Nanobody variants against a HIT domain-containing protein

Target sequence: MAYDDQNIFAKILRGELPAIKVYEDDQVLAFMDIMPQADGHTLVIPKTPAVTLLDLPPEAAAYTIQIVQKIAKAMEKALNLEGIVLMQLSGAAAGQTVPHVHFHLIPTNVHQLGRHAVELGDQEKIKELAEKIKAAL

Starting nanobody, numbered sequentially along the chain: EVQLVESGGGVVQPGGSLRLSCAASGSSISKYVMYWYRQAAGIERELIATITPDDLTWYVDSVKGRFTISRDNSENTMYLQMNSLRAEDTGLYYCAAEHLYSTSNDAYWGQGTLVTVSS

A model of the two together, with the target as the first chain:
């Protein structure tokens, strides 16, 4: 798949669009979803330009999933979670919206996923949750 | 599904100010990331300011401290306040909107409004 660097996540990576960040290194960025499906909804993206997991080089995929695990553990501890959905959607037919590979960490029951309208979350609460997650890393 | 119309461009002396407006119709801008771009002669179109649905802003270094992006969801309009204008700010200014987490990569564009900074 051809990668288009004008997508919203590429802009976040270049610093052209702000985000509430919880983790960043040379290869991966994690930040809060501002239209969350549940409190604490976090996105983890590799900095490698790839549209889906199918396009992501194996070494980048292997490193990215380690960071996903690290953040999921921090979320569980910080928010006292009983469960977390991990989701990656490959292609528009699967429901992928932003064409930069991203992993959702959503503290919800899978049967509740997508059952309410997508709305802007409480931004003050989102910032507070981000600080709790960062503190538990 | 959103249509954008810029206004407020014109001729101004160096050091002057202008306020650009980007009026939207067809959809509410409340869930859109909104952008200002400018294009000077012989240069690629440049992203100069961004505002997110949660009102976080970004500016390119050349306009930081002089330009302010804002929006009024009740008027369905985005603004660019341009202060301390310089000759290098001359160009065609476009607003653009991108639906947050849209399945489409298409941004919606206005037609542009011309800003000329000259003595």

All structures and outcomes here are computational predictions, untested in the laboratory.

Q: With the starting nanobody as the reference, what happens with isoleucine in place of Thr50 and alanine in place of Thr57, both in CDR2?

A: Predicted affinity decreases. Thr50 hydrogen-bonds to the target's Glu16 backbone and rests against its Leu17, while Thr57 only grazes the target. The variant cannot be placed reliably, but isoleucine's lack of a hydroxyl may contribute.

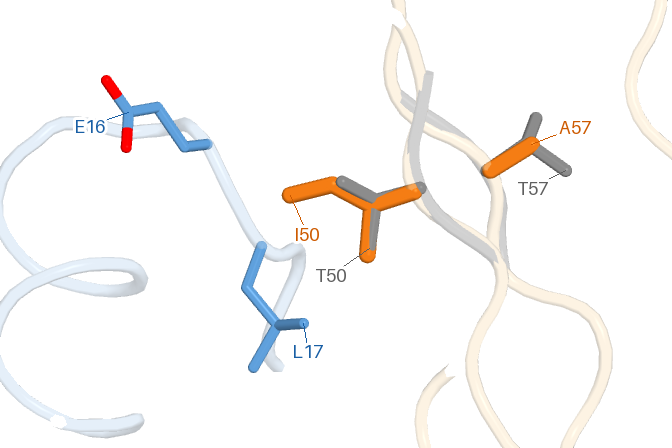
Isoleucine 50 and alanine 57 laid onto the reference pose near target Glu16 and Leu17, with old side chains gray, new ones orange and target residues blue. The close-ups each come from a single predicted structure, whose polar contacts are dashed; a bond that most other predictions lack is treated as absent in the text.

Q: What does arginine in place of Thr103 in CDR3 do?

A: Predicted affinity is about the same. Arginine keeps the contact with target Thr97 and adds a hydrogen bond to the neighbouring Gln96 backbone, to no clear benefit. The reference stands.

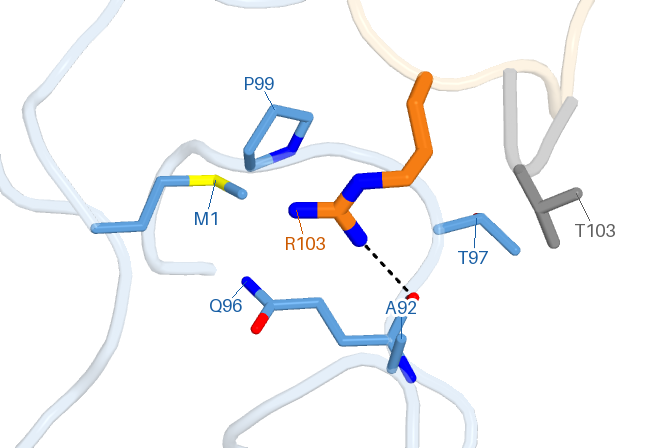
Arginine in place of Thr103 near target Gln96 and Thr97, with the old binder laid onto the new pose.

Q: How does tryptophan in place of Val33 in CDR1 fare?

A: It underperforms in silico and is dropped. Valine sits against target Leu17, where a bulky indole may not fit, though there is no dependable model of the variant complex to confirm this.

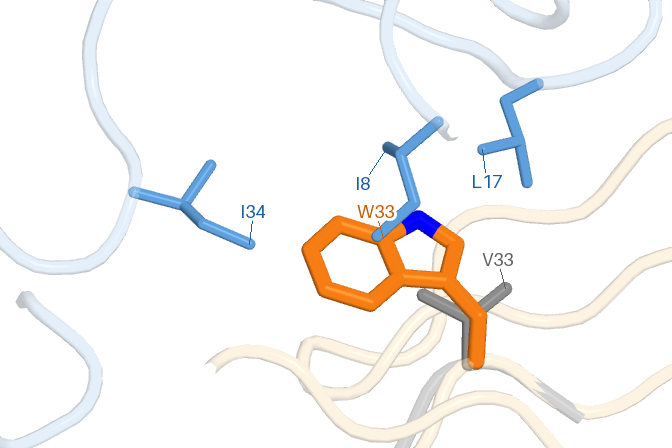
Tryptophan in place of Val33, near target Ile8, Leu17 and Ile34.

Q: What about asparagine in place of Asp54 in CDR2?

A: Predicted affinity is far higher, and this becomes the reference. Both residues lie against target Ile34 and Gln123, but asparagine also hydrogen-bonds to Gln123. Its neutral amide can donate a hydrogen bond and is probably easier than a carboxylate to bury beside isoleucine.

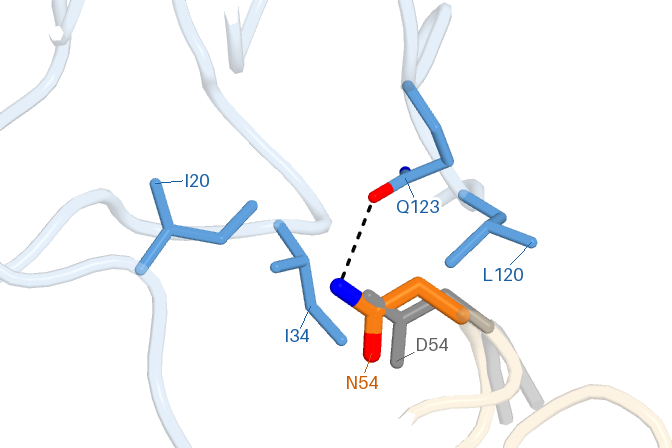
Asparagine in place of Asp54, near target Ile34 and Gln123.

Q: What follows from glutamine in place of Pro53 in CDR2 and valine in place of Leu100 in CDR3?

A: The variant scores far below the reference, and its binding position is uncertain. Pro53 and Leu100 together cover a hydrophobic target patch of Ile8, Ile34, Met35 and Leu120. Polar, flexible glutamine or shorter valine could each spoil that fit.

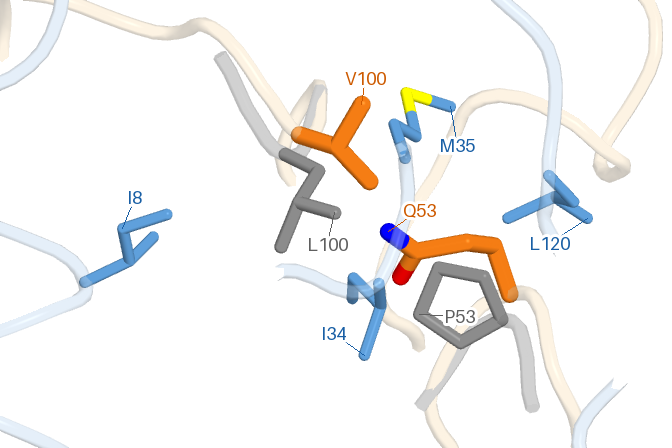
Glutamine 53 and valine 100, near target Ile8, Ile34, Met35 and Leu120.

Q: How does tyrosine in place of Trp58 in CDR2 compare?

A: It scores about level with the reference, so tryptophan stays. The hydrogen bond to the target's Gly15 backbone goes, but the new ring lies against both Gly15 and Glu16, which may compensate.

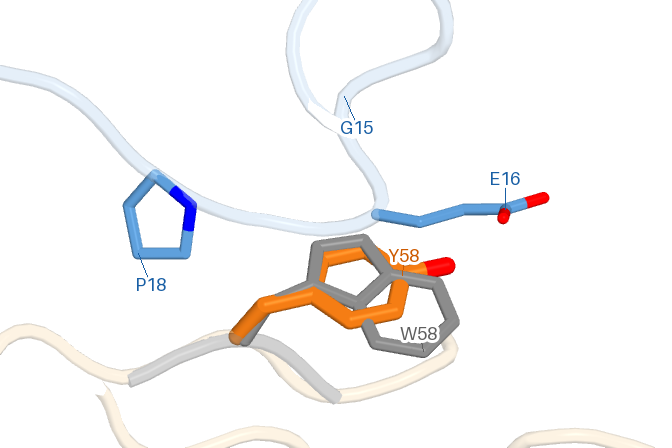
Tyrosine in place of Trp58, near target Gly15 and Glu16.

Q: What happens in CDR3 with tyrosine in place of Leu100 and arginine in place of Thr103?

A: Predicted affinity increases, and both are carried forward. Tyrosine keeps leucine's contacts with target Ile8 and Ile34 but loses Met35. Arginine reaches further than threonine, meeting target Ala92 and Thr97 and hydrogen-bonding to the Gln96 backbone. Since arginine alone made little difference earlier, the gain plausibly needs tyrosine or the pair together.

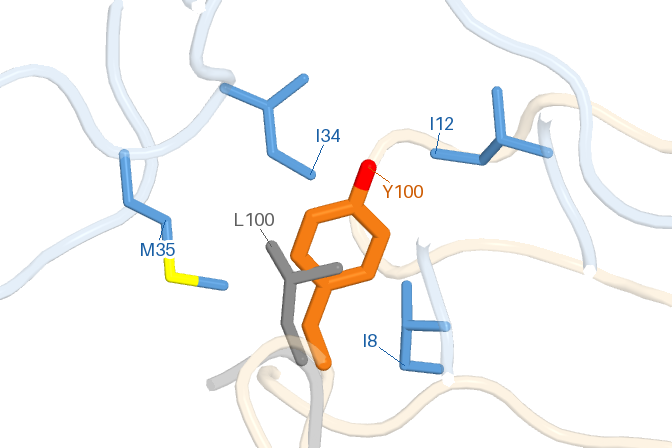
Tyrosine in place of Leu100, near target Ile8, Ile34 and Met35.

Q: What is the effect of threonine in place of Asn105 in CDR3?

A: The variant is expected to be a stronger binder and becomes the reference. Threonine preserves the hydrogen bond to target Asp4 and nestles against Asp4, Gln6 and Asn7. Its compact, branched shape seems to suit this polar loop.

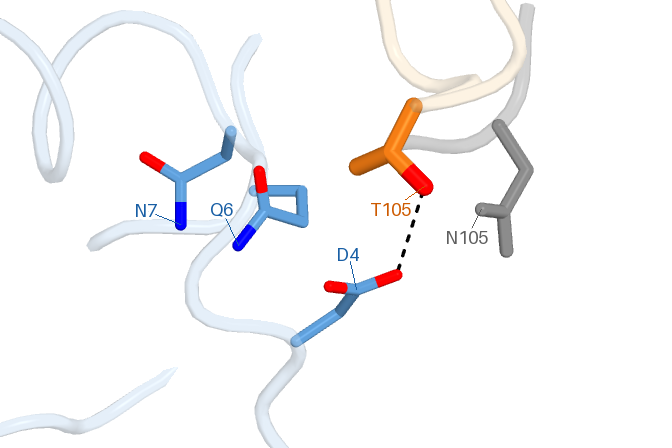
Threonine in place of Asn105, near target Asp4, Gln6 and Asn7.

Q: How about asparagine in place of Trp58 with tryptophan in place of Ser102 in CDR3?

A: Predicted affinity is lower, and neither is kept. Asparagine still hydrogen-bonds to the target's Gly15 backbone and also meets its Pro18, while position 102 stays at the fringe. The binder even gains hydrogen bonds to target Thr97, so the contacts do not explain the decline.

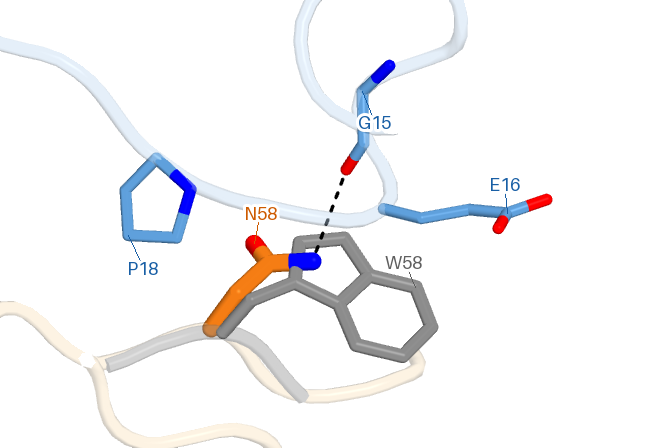
Asparagine in place of Trp58, near target Gly15, Glu16 and Pro18.

Q: What comes of lysine in place of Leu56 in CDR2 and valine in place of Tyr100?

A: The variant is expected to be a much weaker binder than the reference, and no trustworthy complex emerges. Leu56 covers target Pro18 and Ala19, where a charge may be unwelcome, and valine may fall short of target Ile8 and Ile34. Both variants with valine at 100 fare badly, although neither isolates it.

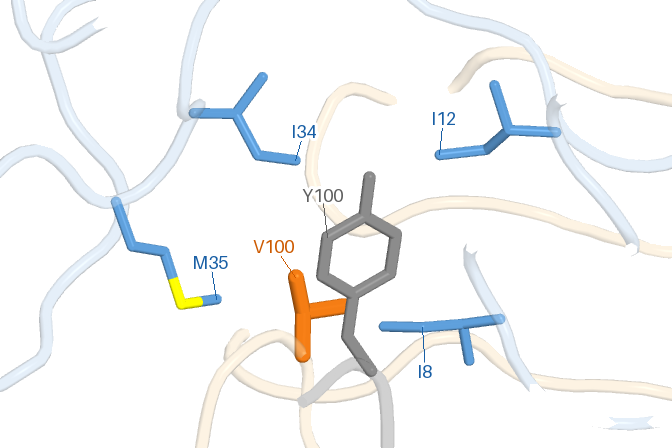
Valine in place of Tyr100, near target Ile8 and Ile34.

Q: What does methionine in place of Asn54 do?

A: It scores below the reference. Methionine retains the contacts with target Ile34 and Gln123 and reaches Ile126, but hydrogen-bonds to Gln123 through its backbone. With aspartate also trailing asparagine, this site appears to prefer a neutral, polar side chain.

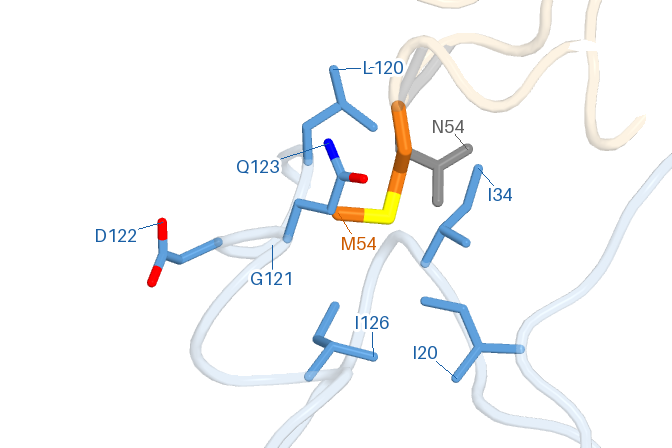
Methionine in place of Asn54, near target Ile34, Gln123 and Ile126.

Q: What if leucine returns in place of Tyr100 and threonine in place of Arg103?

A: Predicted affinity decreases sharply, so tyrosine and arginine remain. Leucine regains target Met35, but threonine loses target Ala92, and binder Tyr35 gives up target Leu17 as binder Thr52 picks it up. This supports the value of the pair without separating their contributions.

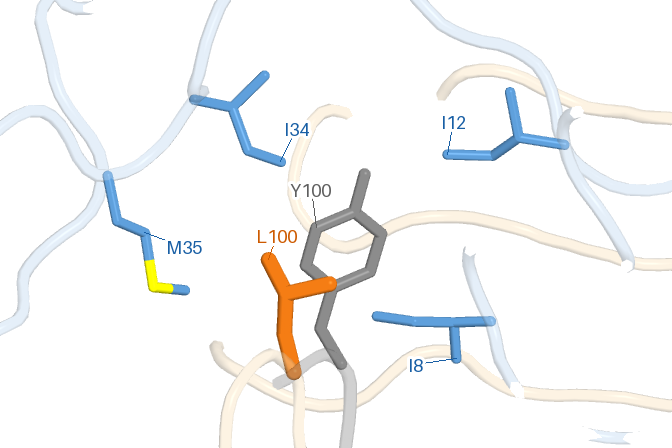
Leucine in place of Tyr100, near target Ile8, Ile34 and Met35.

Q: How do aspartate in place of Thr57 and asparagine in place of Thr105 fare together?

A: They underperform the reference in silico. Position 57 still only brushes target Pro18. Asparagine keeps the hydrogen bond to target Asp4 but fits less closely against it, and binder Tyr101 loses its packing against target Asp33. This agrees with the earlier preference for threonine, though the new charge may also matter.

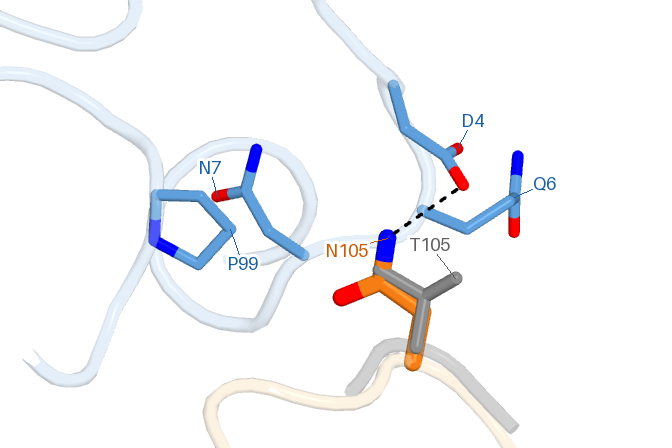
Asparagine in place of Thr105, near target Asp4, Gln6 and Asn7.

Q: What about arginine in place of Trp58 and serine in place of Thr105?

A: Predicted affinity hardly moves, and the reference is unchanged. Arginine maintains the hydrogen bond to the target's Gly15 backbone and adds contact with its Glu16. Serine still hydrogen-bonds to target Asp4 but sits snugly only against Gln6. Either both substitutions are tolerated or their effects cancel.

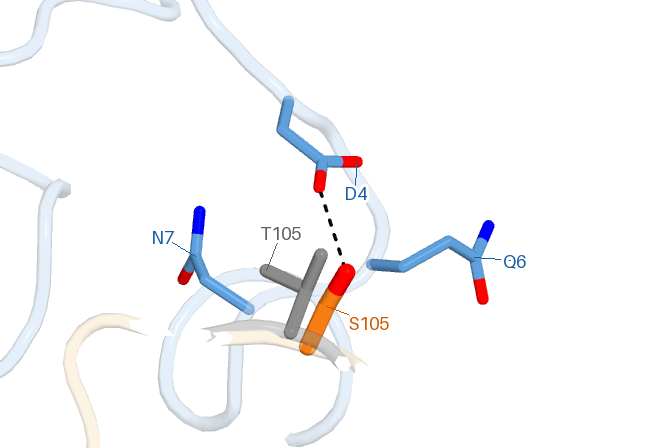
Serine in place of Thr105, near target Asp4, Gln6 and Asn7.

Q: What happens with phenylalanine in place of Tyr101 and tyrosine in place of Ser102, both in CDR3?

A: The variant scores far below the reference. Tyr101 lies against target Phe9, Asp33 and Met35 and hydrogen-bonds to Asp33. Phenylalanine lacks that bond, settling against target Met35 and Val118, and binder Thr105 loses its bond to target Asp4. The missing hydroxyl is a plausible cause, but added bulk at 102 could also disturb the loop despite making little contact.

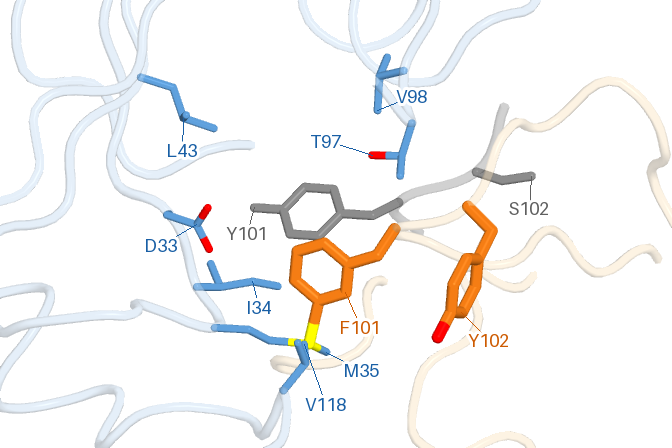
Phenylalanine 101 and tyrosine 102, near target Asp33, Met35, Thr97 and Val118.

Q: What is the effect of isoleucine in place of Thr52 and methionine in place of Leu56, both in CDR2?

A: The variant outperforms the reference in silico and replaces it. Isoleucine meets target Pro18 as threonine did, while methionine extends beyond target Pro18 and Ala19 to Ile20. Binder Trp58 also gains packing against target Gly15. Fuller coverage of this nonpolar stretch may explain the gain, though neither substitution is tested alone.

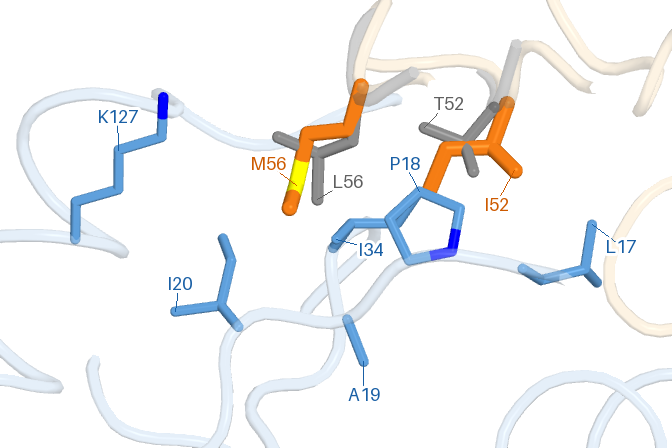
Isoleucine 52 and methionine 56, near target Pro18, Ala19 and Ile20.

The best design overall, with predicted affinity far above the start, is: EVQLVESGGGVVQPGGSLRLSCAASGSSISKYVMYWYRQAAGIERELIATIIPNDMTWYVDSVKGRFTISRDNSENTMYLQMNSLRAEDTGLYYCAAEHYYSRSTDAYWGQGTLVTVSS

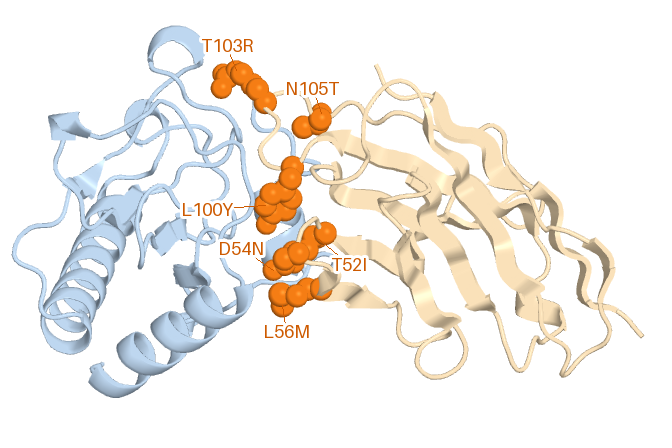
The whole complex, with the target pale blue, the binder pale orange and the substituted side chains as orange spheres.

This design carries Ile52, Asn54, Met56, Tyr100, Arg103 and Thr105. The predictions favor nonpolar side chains at binder positions 52 and 56 along the target's Pro18 to Ile20, with Pro53 and Tyr100 covering the hydrophobic patch around target Ile34. Arg103, beside target Ala92 and Thr97, is favored in company with Tyr100.

Among polar contacts, they favor a neutral amide at 54 for target Gln123, tyrosine at 101 for target Asp33, and a small hydroxyl-bearing residue at 105 for target Asp4. Binder Thr50 and Trp58 hydrogen-bond to the target backbone, with tyrosine or arginine apparently tolerated at 58. Binder Tyr35 and Glu98 hold target Lys11 through a hydrogen bond and a salt bridge, and binder Lys31 meets target Met35 and Val118, though these positions are never varied.

The predictions argue against tryptophan at binder position 33 and aspartate or methionine at 54. Paired substitutions also suggest, less firmly, avoiding valine at 100, lysine at 56, large aromatics at 102, and the loss of Pro53 or the hydroxyls at 50 and 101.